# Side-chain variants of an antibody Fv designed against a PadR family regulator

## The starting interface

The starting design is an antibody Fv modelled against a PadR family transcriptional regulator from Bacillota, where it lies across a helical surface and the neighbouring strands and loops. Every structure and binding outcome described here comes from computational prediction, not from measurement.

Target sequence: MNIQFKKGALEMIVLLIIKKEPQYGYSLVQNISKHMMIAEGTVYPLLRRLVKESCLTTYYEPSMEGPARKYYELTRVGNQRLQQLKSEWHEFVSIVKIFIEESECE

Starting design: VH: EVQLVQSGAEVKKPGSSVKVSCKASGGTFRPKLVSWVRQAPGQGLEWMGAIFVRDGDANYAQKFQGRVTITADESTSTAYMELSSLRSEDTAVYYCARVLLDSLALYYWGQGTLVTVSS VL: NFMLTQPHSVSESPGKTVTISCTRSSGSIRDNAVQWYQQRPGSAPTTVIYEYKLRPSGVPDRFSGSIDSSSNSASLTISGLKTEDEADYYCQSDDDDLEVFVFGGGTKLTVL

In silico complex, binder last:
């Protein structure tokens, strides 16, 4: 998959996964990696931005052997952002389909 | 329990290079982002650069750009820092630290490696 | 680019409480996590506070961290001071890119 397509959809993918259930950083990377290659250096800065923009909140779960595990949870603002992103994505796909179909009707 | 063990002290001449190693072991925790920090005698902590161990991507503080190379070997859980064109002002203790990706905290520290640059 | 400013030194008697400040020169203290490190003479730094207020396992609860958005600062507070708390203390933060890590200048704590 082209890297520009990955970057263009990554924010929406992250929010979709977190909406299903809260994630810690490693579990999120694992879930994305089931479907496409992704670098931790790409995912973690995005998570920090989404927290800064109030789209996510965080809480900590104690760990027996190391630092507390930081979980990311979707906020109301984040869900509104997600619904907007989904709507924009559907519109974009519909536009692309029009041009693909026009090309095939020749 | 995570431990970071660094290579031993070195004495170097001006103009030479030094390569310090940092090996991580123990616990269920694998190194993901390793940072290098130095401390000259009587001075504070100075960040040098870091590497994403899995990706192999390294970033450097502007002051050290062109003189420092940070690498990692994920299979041995070892990071390396090489500083070239050594000067007397590079005499310092060099620390590696394991960085938490969420907070960017230097959470686990190596014991430090003294590098002395003298003629 | 930003700076973290700490007092050069602080001192207090055993059993008392001390607070070490860390003021961020630009950007909000709330936007980037603040860590605190303790360094005893001749030893490597150790983490005493991360993510503003969390303590690693083994760090006594008399160590605490806080922030004040109005002064754009973080603070390390040590209550019930002991002689073993005599050390240098550094704050650290970042500015959202993984290429900028900044330490405060350090604070020498003397327990008299």
């Amino acid at each position: 998959m082209n890297i520009q397509f990955k970057k263009g959809a990554l924010e929406m993918i992250v929010l979709l996964i977190i909406k299903k259930e809260p994630q810690y950083g490693y579990s999120l990377v694992q879930n994305i990696s089931k479907h496409m290659m992704i670098a931790e250096g790409t995912v973690y800065p995005l998570l920090r931005r989404l927290v800064k923009e109030s789209c996510l909140t965080t809480y900590y779960e104690p760990s027996m052997e190391g630092p507390a595990r930081k979980y990311y949870e979707l906020t109301r603002v984040g869900n509104q952002r997600l619904q907007q992103l989904k709507s924009e994505w559907h519109e974009f796909v519909s536009i692309v389909k029009i041009f693909i179909e026009e090309s095939e009707c020749e | 329990e995570v431990q970071l063990v660094q290579s031993g002290a070195e004495v170097k001449k001006p103009g030479s290079s030094v390569k310090v190693s940092c090996k991580a072991s123990g616990g269920t925790f694998r190194p993901k982002l390793v940072s290098w920090v130095r401390q000259a005698p009587g001075q504070g902590l100075e960040w040098m650069g870091a590497i994403f161990v899995r990706d192999g991507d390294a970033n450097y503080a502007q002051k050290f750009q062109g003189r420092v190379t940070i690498t990692a070997d994920e299979s041995t859980s070892t990071a390396y820092m090489e500083l070239s064109s050594l000067r007397s002002e590079d005499t310092a203790v060099y620390y590696c630290a394991r960085v938490l990706l969420d907070s960017l905290a230097l959470y686990y520290w190596g014991q430090g490696t003294l590098v002395t640059v003298s003629s | 680019n930003f700076m973290l400013t700490q007092p050069h030194s602080v001192s207090e008697s055993p059993g008392k409480t001390v607070t070490i400040s860390c003021t961020r020169s630009s950007g909000s203290i709330r936007d980037n996590a603040v860590q605190w490190y303790q360094q005893r003479p001749g030893s490597a730094p150790t983490t005493v506070i991360y993510e503003y207020k969390l303590r690693p396992s083994g760090v006594p609860d008399r160590f605490s961290g806080s922030i004040d958005s109005s002064s754009n600062s973080a603070s390390l507070t040590i209550s019930g001071l002991k002689t073993e708390d005599e050390a240098d203390y550094y704050c650290q933060s970042d500015d959202d890119d993984l290429e900028v890590f900044v330490f405060g200048g350090g604070t020498k704590l003397t327990v008299l």

Residues are numbered sequentially along each chain, not by an antibody scheme.

CDR-H2 sits against target Ile38 to Gly41, while CDR-H3 reaches target Tyr44, Arg48, Pro67, Lys70 and Tyr72. The light chain sets acidic side chains against target Arg48, Lys52 and Lys70, and also covers target Tyr60 and Pro67. Each variant is compared with the parent sequence, meaning the best design up to that point.

## CDR-L2, CDR-H2 and CDR-H3 at the target's strands and helix

Light-chain E51L replaces a CDR-L2 glutamate that forms a salt bridge with target Lys70 and both rests against and hydrogen-bonds to target Tyr60. Given this edit, predicted binding drops sharply. The variant cannot be placed reliably on the target, so its contacts are unknown. Leucine offers neither charge nor a side-chain hydrogen bond, which probably explains the loss. The glutamate stays.

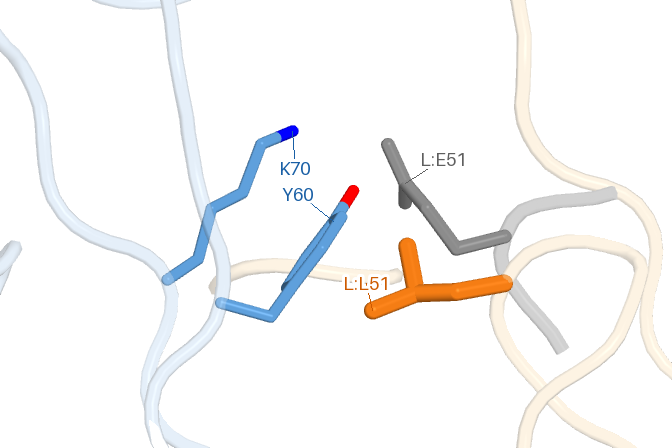
Light-chain E51L beside target Tyr60 and Lys70, with the old side chain gray, the new one orange and target residues blue. Here and below, any dashes link polar atoms that lie close in one sampled model; the text follows the consensus of the predictions, so the two can differ.

Heavy-chain D55W changes a CDR-H2 aspartate that lies against target Ala39. The edit renders the binder far less potent in predicted binding and is set aside. No dependable binding mode emerges. A plausible reason is that the bulky indole does not fit where a short, polar side chain meets the target's loop.

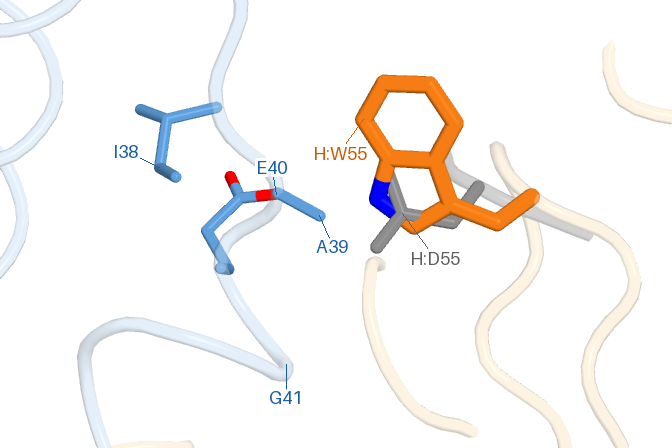
Heavy-chain D55W with target Ile38, Ala39, Glu40 and Gly41.

Heavy-chain D102L alters a CDR-H3 aspartate that contacts target Lys70 and Tyr72 and hydrogen-bonds to the latter. The variant's modelled grip on the target loosens greatly, so the aspartate is retained. The arrangement of the complex is again uncertain. Leucine is branched much like aspartate, suggesting that the carboxylate's chemistry is what matters beside a lysine and a tyrosine hydroxyl.

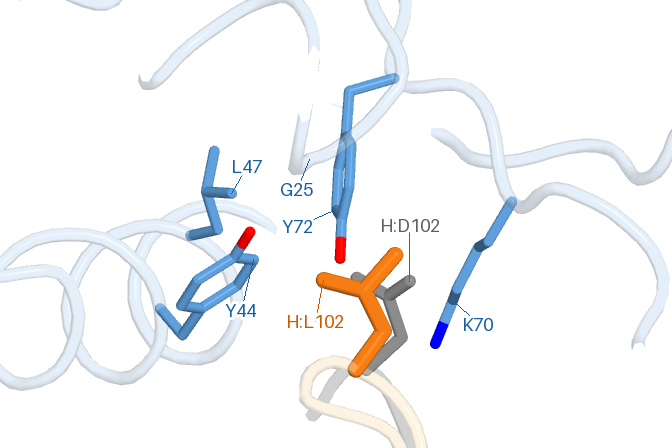
Heavy-chain D102L among target Tyr44, Leu47, Lys70 and Tyr72.

Light-chain L54V shortens a CDR-L2 leucine that leans on target Tyr60. If this edit is applied, binding is expected to go down. Valine still touches Tyr60, but elsewhere heavy-chain Arg54 no longer lies against target Glu40. The shorter side chain may cover the aromatic ring less well, and the parent sequence keeps its leucine.

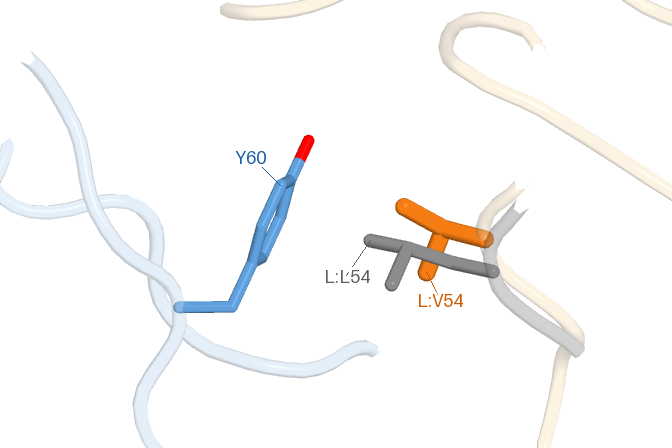
Light-chain L54V next to target Tyr60.

## CDR-L3 and the basic face of the helix

Light-chain D96Q replaces a CDR-L3 aspartate that forms a salt bridge with target Lys52. In the prediction, this variant looks like neither a better nor a worse binder than the parent sequence. Glutamine gives up the bridge and settles against target Arg48, while heavy-chain Arg54 leaves target Glu40 and light-chain Leu98 leaves target Pro45. The bridge seems dispensable here, or the new contact offsets it. The edit is not carried forward.

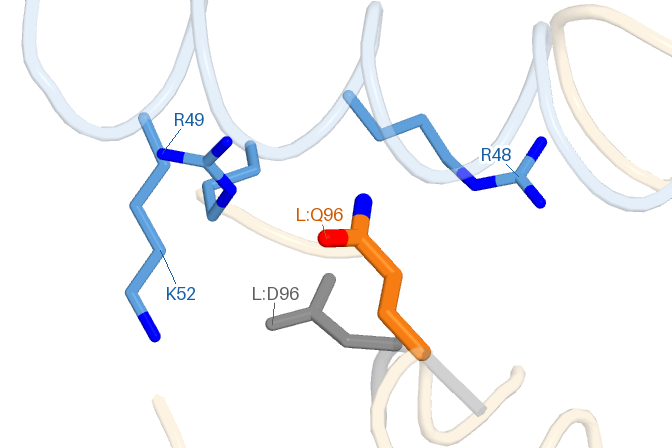
Light-chain D96Q with target Arg48, Arg49 and Lys52.

Light-chain D96W puts tryptophan in place of the same Lys52-paired aspartate. What this does to computed binding is leave it about as it is. The indole lies against target Pro45 and Arg48, and heavy-chain Arg54 again loses touch with target Glu40. Added packing may balance the missing charge. The starting design remains the parent sequence.

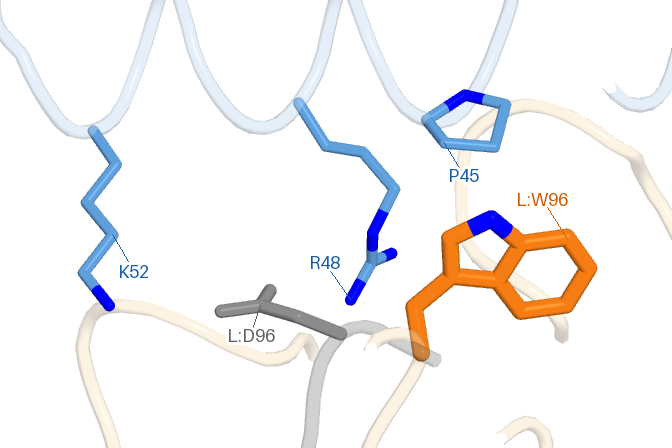
Light-chain D96W with target Pro45, Arg48 and Lys52.

## CDR-H1 and the flanks of the interface

Heavy-chain F29E changes a CDR-H1 phenylalanine that has no persistent contact with the target. With this edit, predicted binding rises, and the variant becomes the parent sequence. The glutamate has no stable target partner either, so direct contacts do not explain the gain. A change in loop shape or longer-range attraction to the target's basic residues is possible.

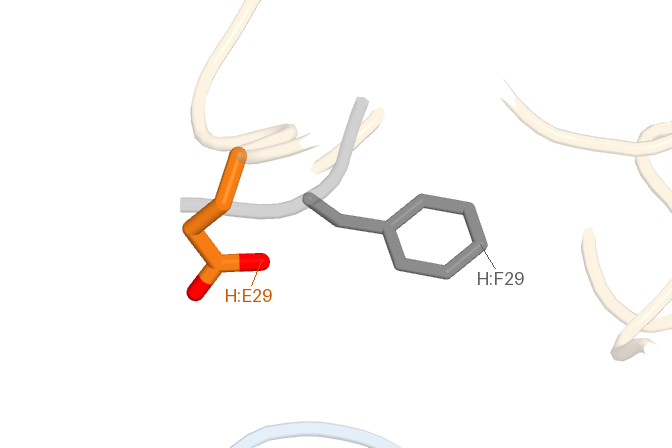
Heavy-chain F29E, with the old binder laid onto the new pose and no target residue near enough to draw.

Heavy-chain R30Q+Y107R replaces a CDR-H1 arginine close to the like-charged target Arg69 and a CDR-H3 tyrosine resting on target Pro67. The pair is predicted to render the binder less potent and is not kept. Neither new residue holds a target contact. Heavy-chain Asp55 gains contact with target Glu40 and a hydrogen bond to the Gly41 backbone, light-chain Leu98 meets target Tyr44, and heavy-chain Leu101 leaves Glu40. Losing the ring on Pro67 may outweigh any relief of repulsion, although this variant does not separate the edits.

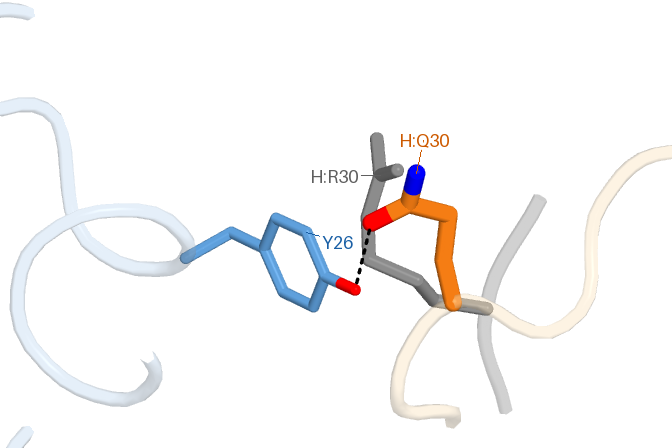
Heavy-chain R30Q near target Tyr26.

Heavy-chain R30G + light-chain D94Y removes the same arginine near target Arg69, along with a CDR-L3 aspartate that forms a salt bridge with target Arg48. The variant's predicted grip tightens, and both edits enter the parent sequence. The glycine only grazes target Tyr26, and the tyrosine only brushes Arg48. Heavy-chain Pro31 now meets target Glu40, and heavy-chain Asp102 gains packing against target Tyr44 and Tyr72. Light-chain Asp96 loses its bridge to target Lys52, and light-chain Leu98 leaves target Pro45. Removing a repulsive charge may let the heavy chain settle closer, but neither edit can be credited alone.

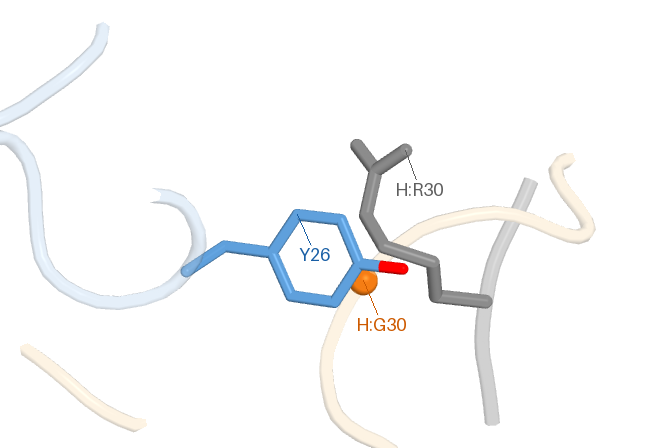
Heavy-chain R30G near target Tyr26.

## CDR-H3 and CDR-L3 around target Tyr44, Arg48 and Pro67

Heavy-chain D102E lengthens the aspartate that now sits among target Tyr44, Lys70 and Tyr72, hydrogen-bonded to the last. If this edit is made, modelled binding goes down. Glutamate keeps the Tyr72 hydrogen bond and adds one to the backbone of target Gly25, but no longer packs against Tyr72. Heavy-chain Arg54 also loses its hold on target Ile38 and Glu40. Since charge is conserved, the extra methylene probably disturbs the fit. Aspartate stays.

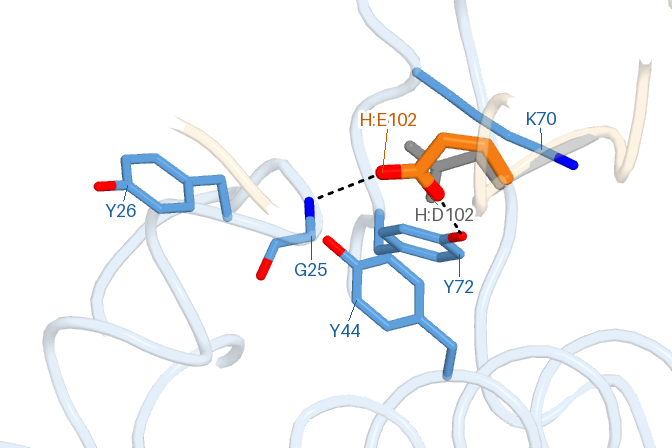
Heavy-chain D102E among target Gly25, Tyr44, Lys70 and Tyr72.

Heavy-chain L104M replaces a CDR-H3 leucine that by now makes only glancing contact with target Arg48. This variant looks like a better binder than the parent sequence in the prediction, and takes its place. Methionine lies against Arg48, which also gains a hydrogen bond to the backbone of heavy-chain Asp102. Farther away, heavy-chain Glu29 now contacts target Tyr26 and forms a salt bridge with target Arg69, while heavy-chain Asp55 leaves target Ala39. The longer, flexible side chain likely follows the arginine's aliphatic stem better than branched leucine can.

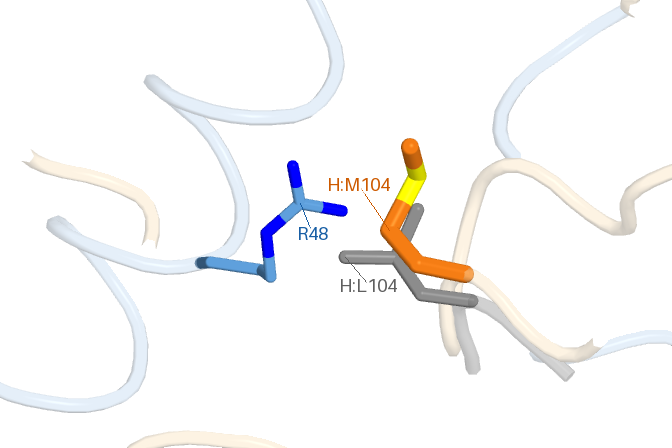
Heavy-chain L104M beside target Arg48.

Heavy-chain Y107T exchanges the tyrosine on target Pro67 for a small, branched residue. Its effect on predicted binding is to weaken it greatly, and it is discarded. Threonine makes no lasting contact with the target. Aromatic rings pack well against proline, and loss of that pairing would fit both this result and the earlier variant containing Y107R.

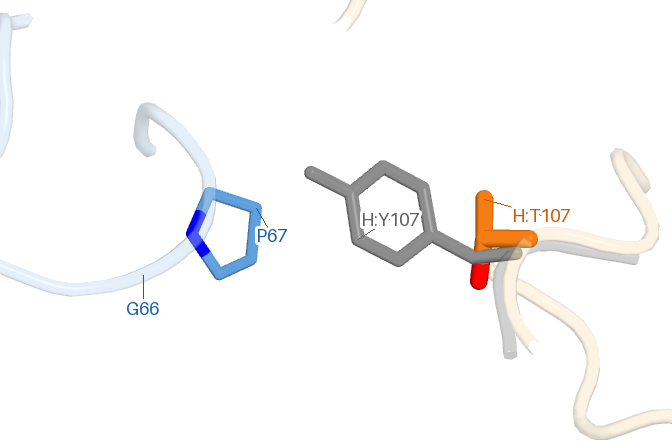
Heavy-chain Y107T with target Gly66 and Pro67.

Light-chain D96V revisits the CDR-L3 aspartate, which in the current parent sequence lies against target Arg48 and forms a salt bridge with it. Given this edit, computed binding drops steeply, so the aspartate remains. Valine touches Arg48 but cannot pair with its charge. Heavy-chain Asp102 loses its backbone hydrogen bond to Arg48 and its packing against target Tyr72, and light-chain Asp31 loses packing against target Lys52. Glutamine and tryptophan are tolerated when light-chain Asp94 is present, so Asp96 may have inherited that residue's role at Arg48. Valine's branched shape could also contribute.

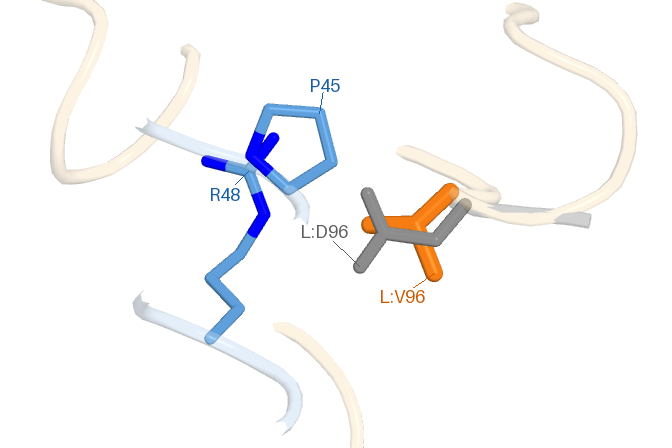
Light-chain D96V with target Pro45 and Arg48.

Heavy-chain D102R reverses the charge of the aspartate that contacts target Tyr44, Lys70 and Tyr72 and bonds through its backbone to target Arg48. The variant's expected grip loosens markedly, and the edit is dropped. Arginine still touches Tyr44 and Lys70 and hydrogen-bonds to the backbone of target Ala68, but the bonds to Tyr72 and Arg48 disappear. Other binder residues lose packing against target Tyr26, Arg48 and Lys52. A long cation beside Lys70 probably suits neither the space nor the charge, in keeping with the leucine and glutamate results.

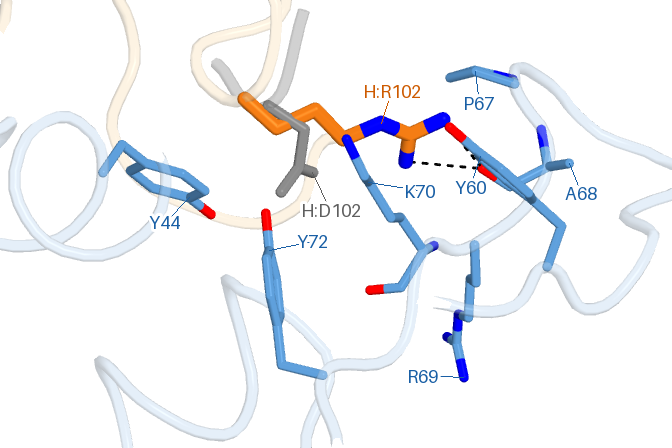
Heavy-chain D102R among target Tyr44, Ala68, Lys70 and Tyr72.

## The light-chain rim and the target's Pro67 loop

Heavy-chain L100D + light-chain D31G changes a CDR-H3 leucine on target Pro67 and a CDR-L1 aspartate salt-bridged to target Lys52. If both are applied, binding is predicted to stay roughly flat, and neither is adopted. The new aspartate still touches Pro67, and the glycine backbone hydrogen-bonds to Lys52. Heavy-chain Glu1 and Tyr107 gain hydrogen bonds to target Glu65 and Gly66, respectively. Meanwhile, heavy-chain Glu29 leaves target Tyr26 and Arg69, and heavy-chain Asp102 loses its backbone bond to target Arg48. The gains and losses may cancel.

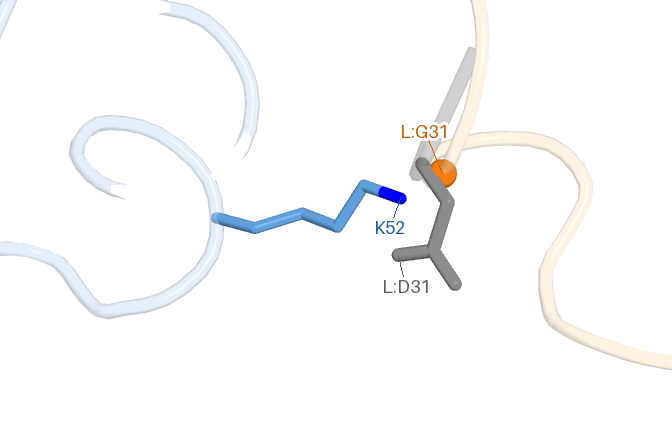
Light-chain D31G beside target Lys52.

Light-chain N32I+K53S alters a CDR-L1 asparagine and a CDR-L2 lysine, neither in sustained contact with the target. The modelled variant looks about as good a binder as the parent sequence, which is retained. The new residues do not engage the target either, so these positions probably contribute little.

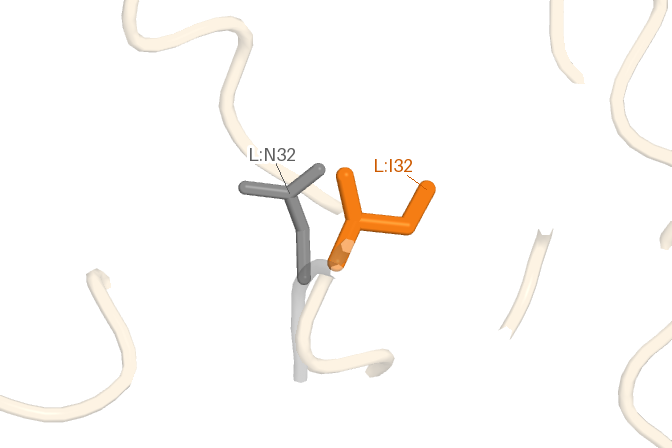
Light-chain N32I, with no target residue near enough to draw.

## The whole interface

The best design carries heavy-chain F29E+R30G+L104M and light-chain D94Y. It is predicted to bind far better than the starting design, and its interface is modelled with confidence.

Final design: VH: EVQLVQSGAEVKKPGSSVKVSCKASGGTEGPKLVSWVRQAPGQGLEWMGAIFVRDGDANYAQKFQGRVTITADESTSTAYMELSSLRSEDTAVYYCARVLLDSMALYYWGQGTLVTVSS VL: NFMLTQPHSVSESPGKTVTISCTRSSGSIRDNAVQWYQQRPGSAPTTVIYEYKLRPSGVPDRFSGSIDSSSNSASLTISGLKTEDEADYYCQSYDDDLEVFVFGGGTKLTVL

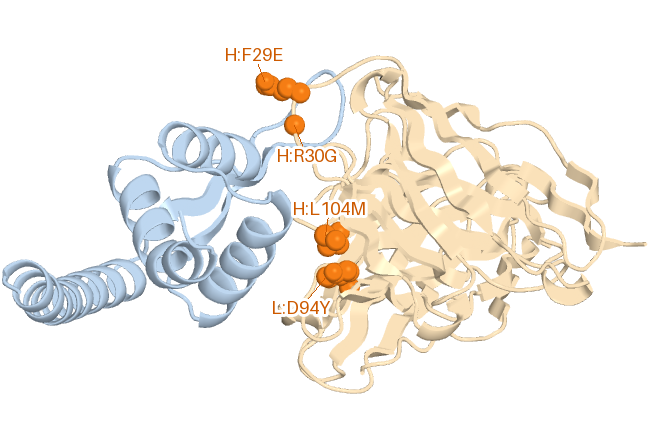
The whole final complex, with the target pale blue, the binder pale orange and side chains that differ from the start as orange spheres.

The predictions favor acidic side chains facing the target's basic residues. Near target Lys70, these are light-chain Glu51, which also bonds to target Tyr60, and heavy-chain Asp102, which bonds to target Tyr72 and is preferred even over glutamate. Target Arg48 appears to want an acidic partner, here light-chain Asp96, together with flexible nonpolar packing from heavy-chain Met104. Near target Arg69, the favored CDR-H1 has glutamate at position 29 and, less certainly, no arginine at position 30.

Around these charges, the models favor an aromatic ring at heavy-chain 107 against target Pro67, and leucine over valine at light-chain 54 against target Tyr60. They argue against a bulky residue at heavy-chain 55, a longer, nonpolar or positive one at heavy-chain 102, and nonpolar replacements that deprive target Lys70 of its salt bridge or leave target Arg48 without an acidic partner.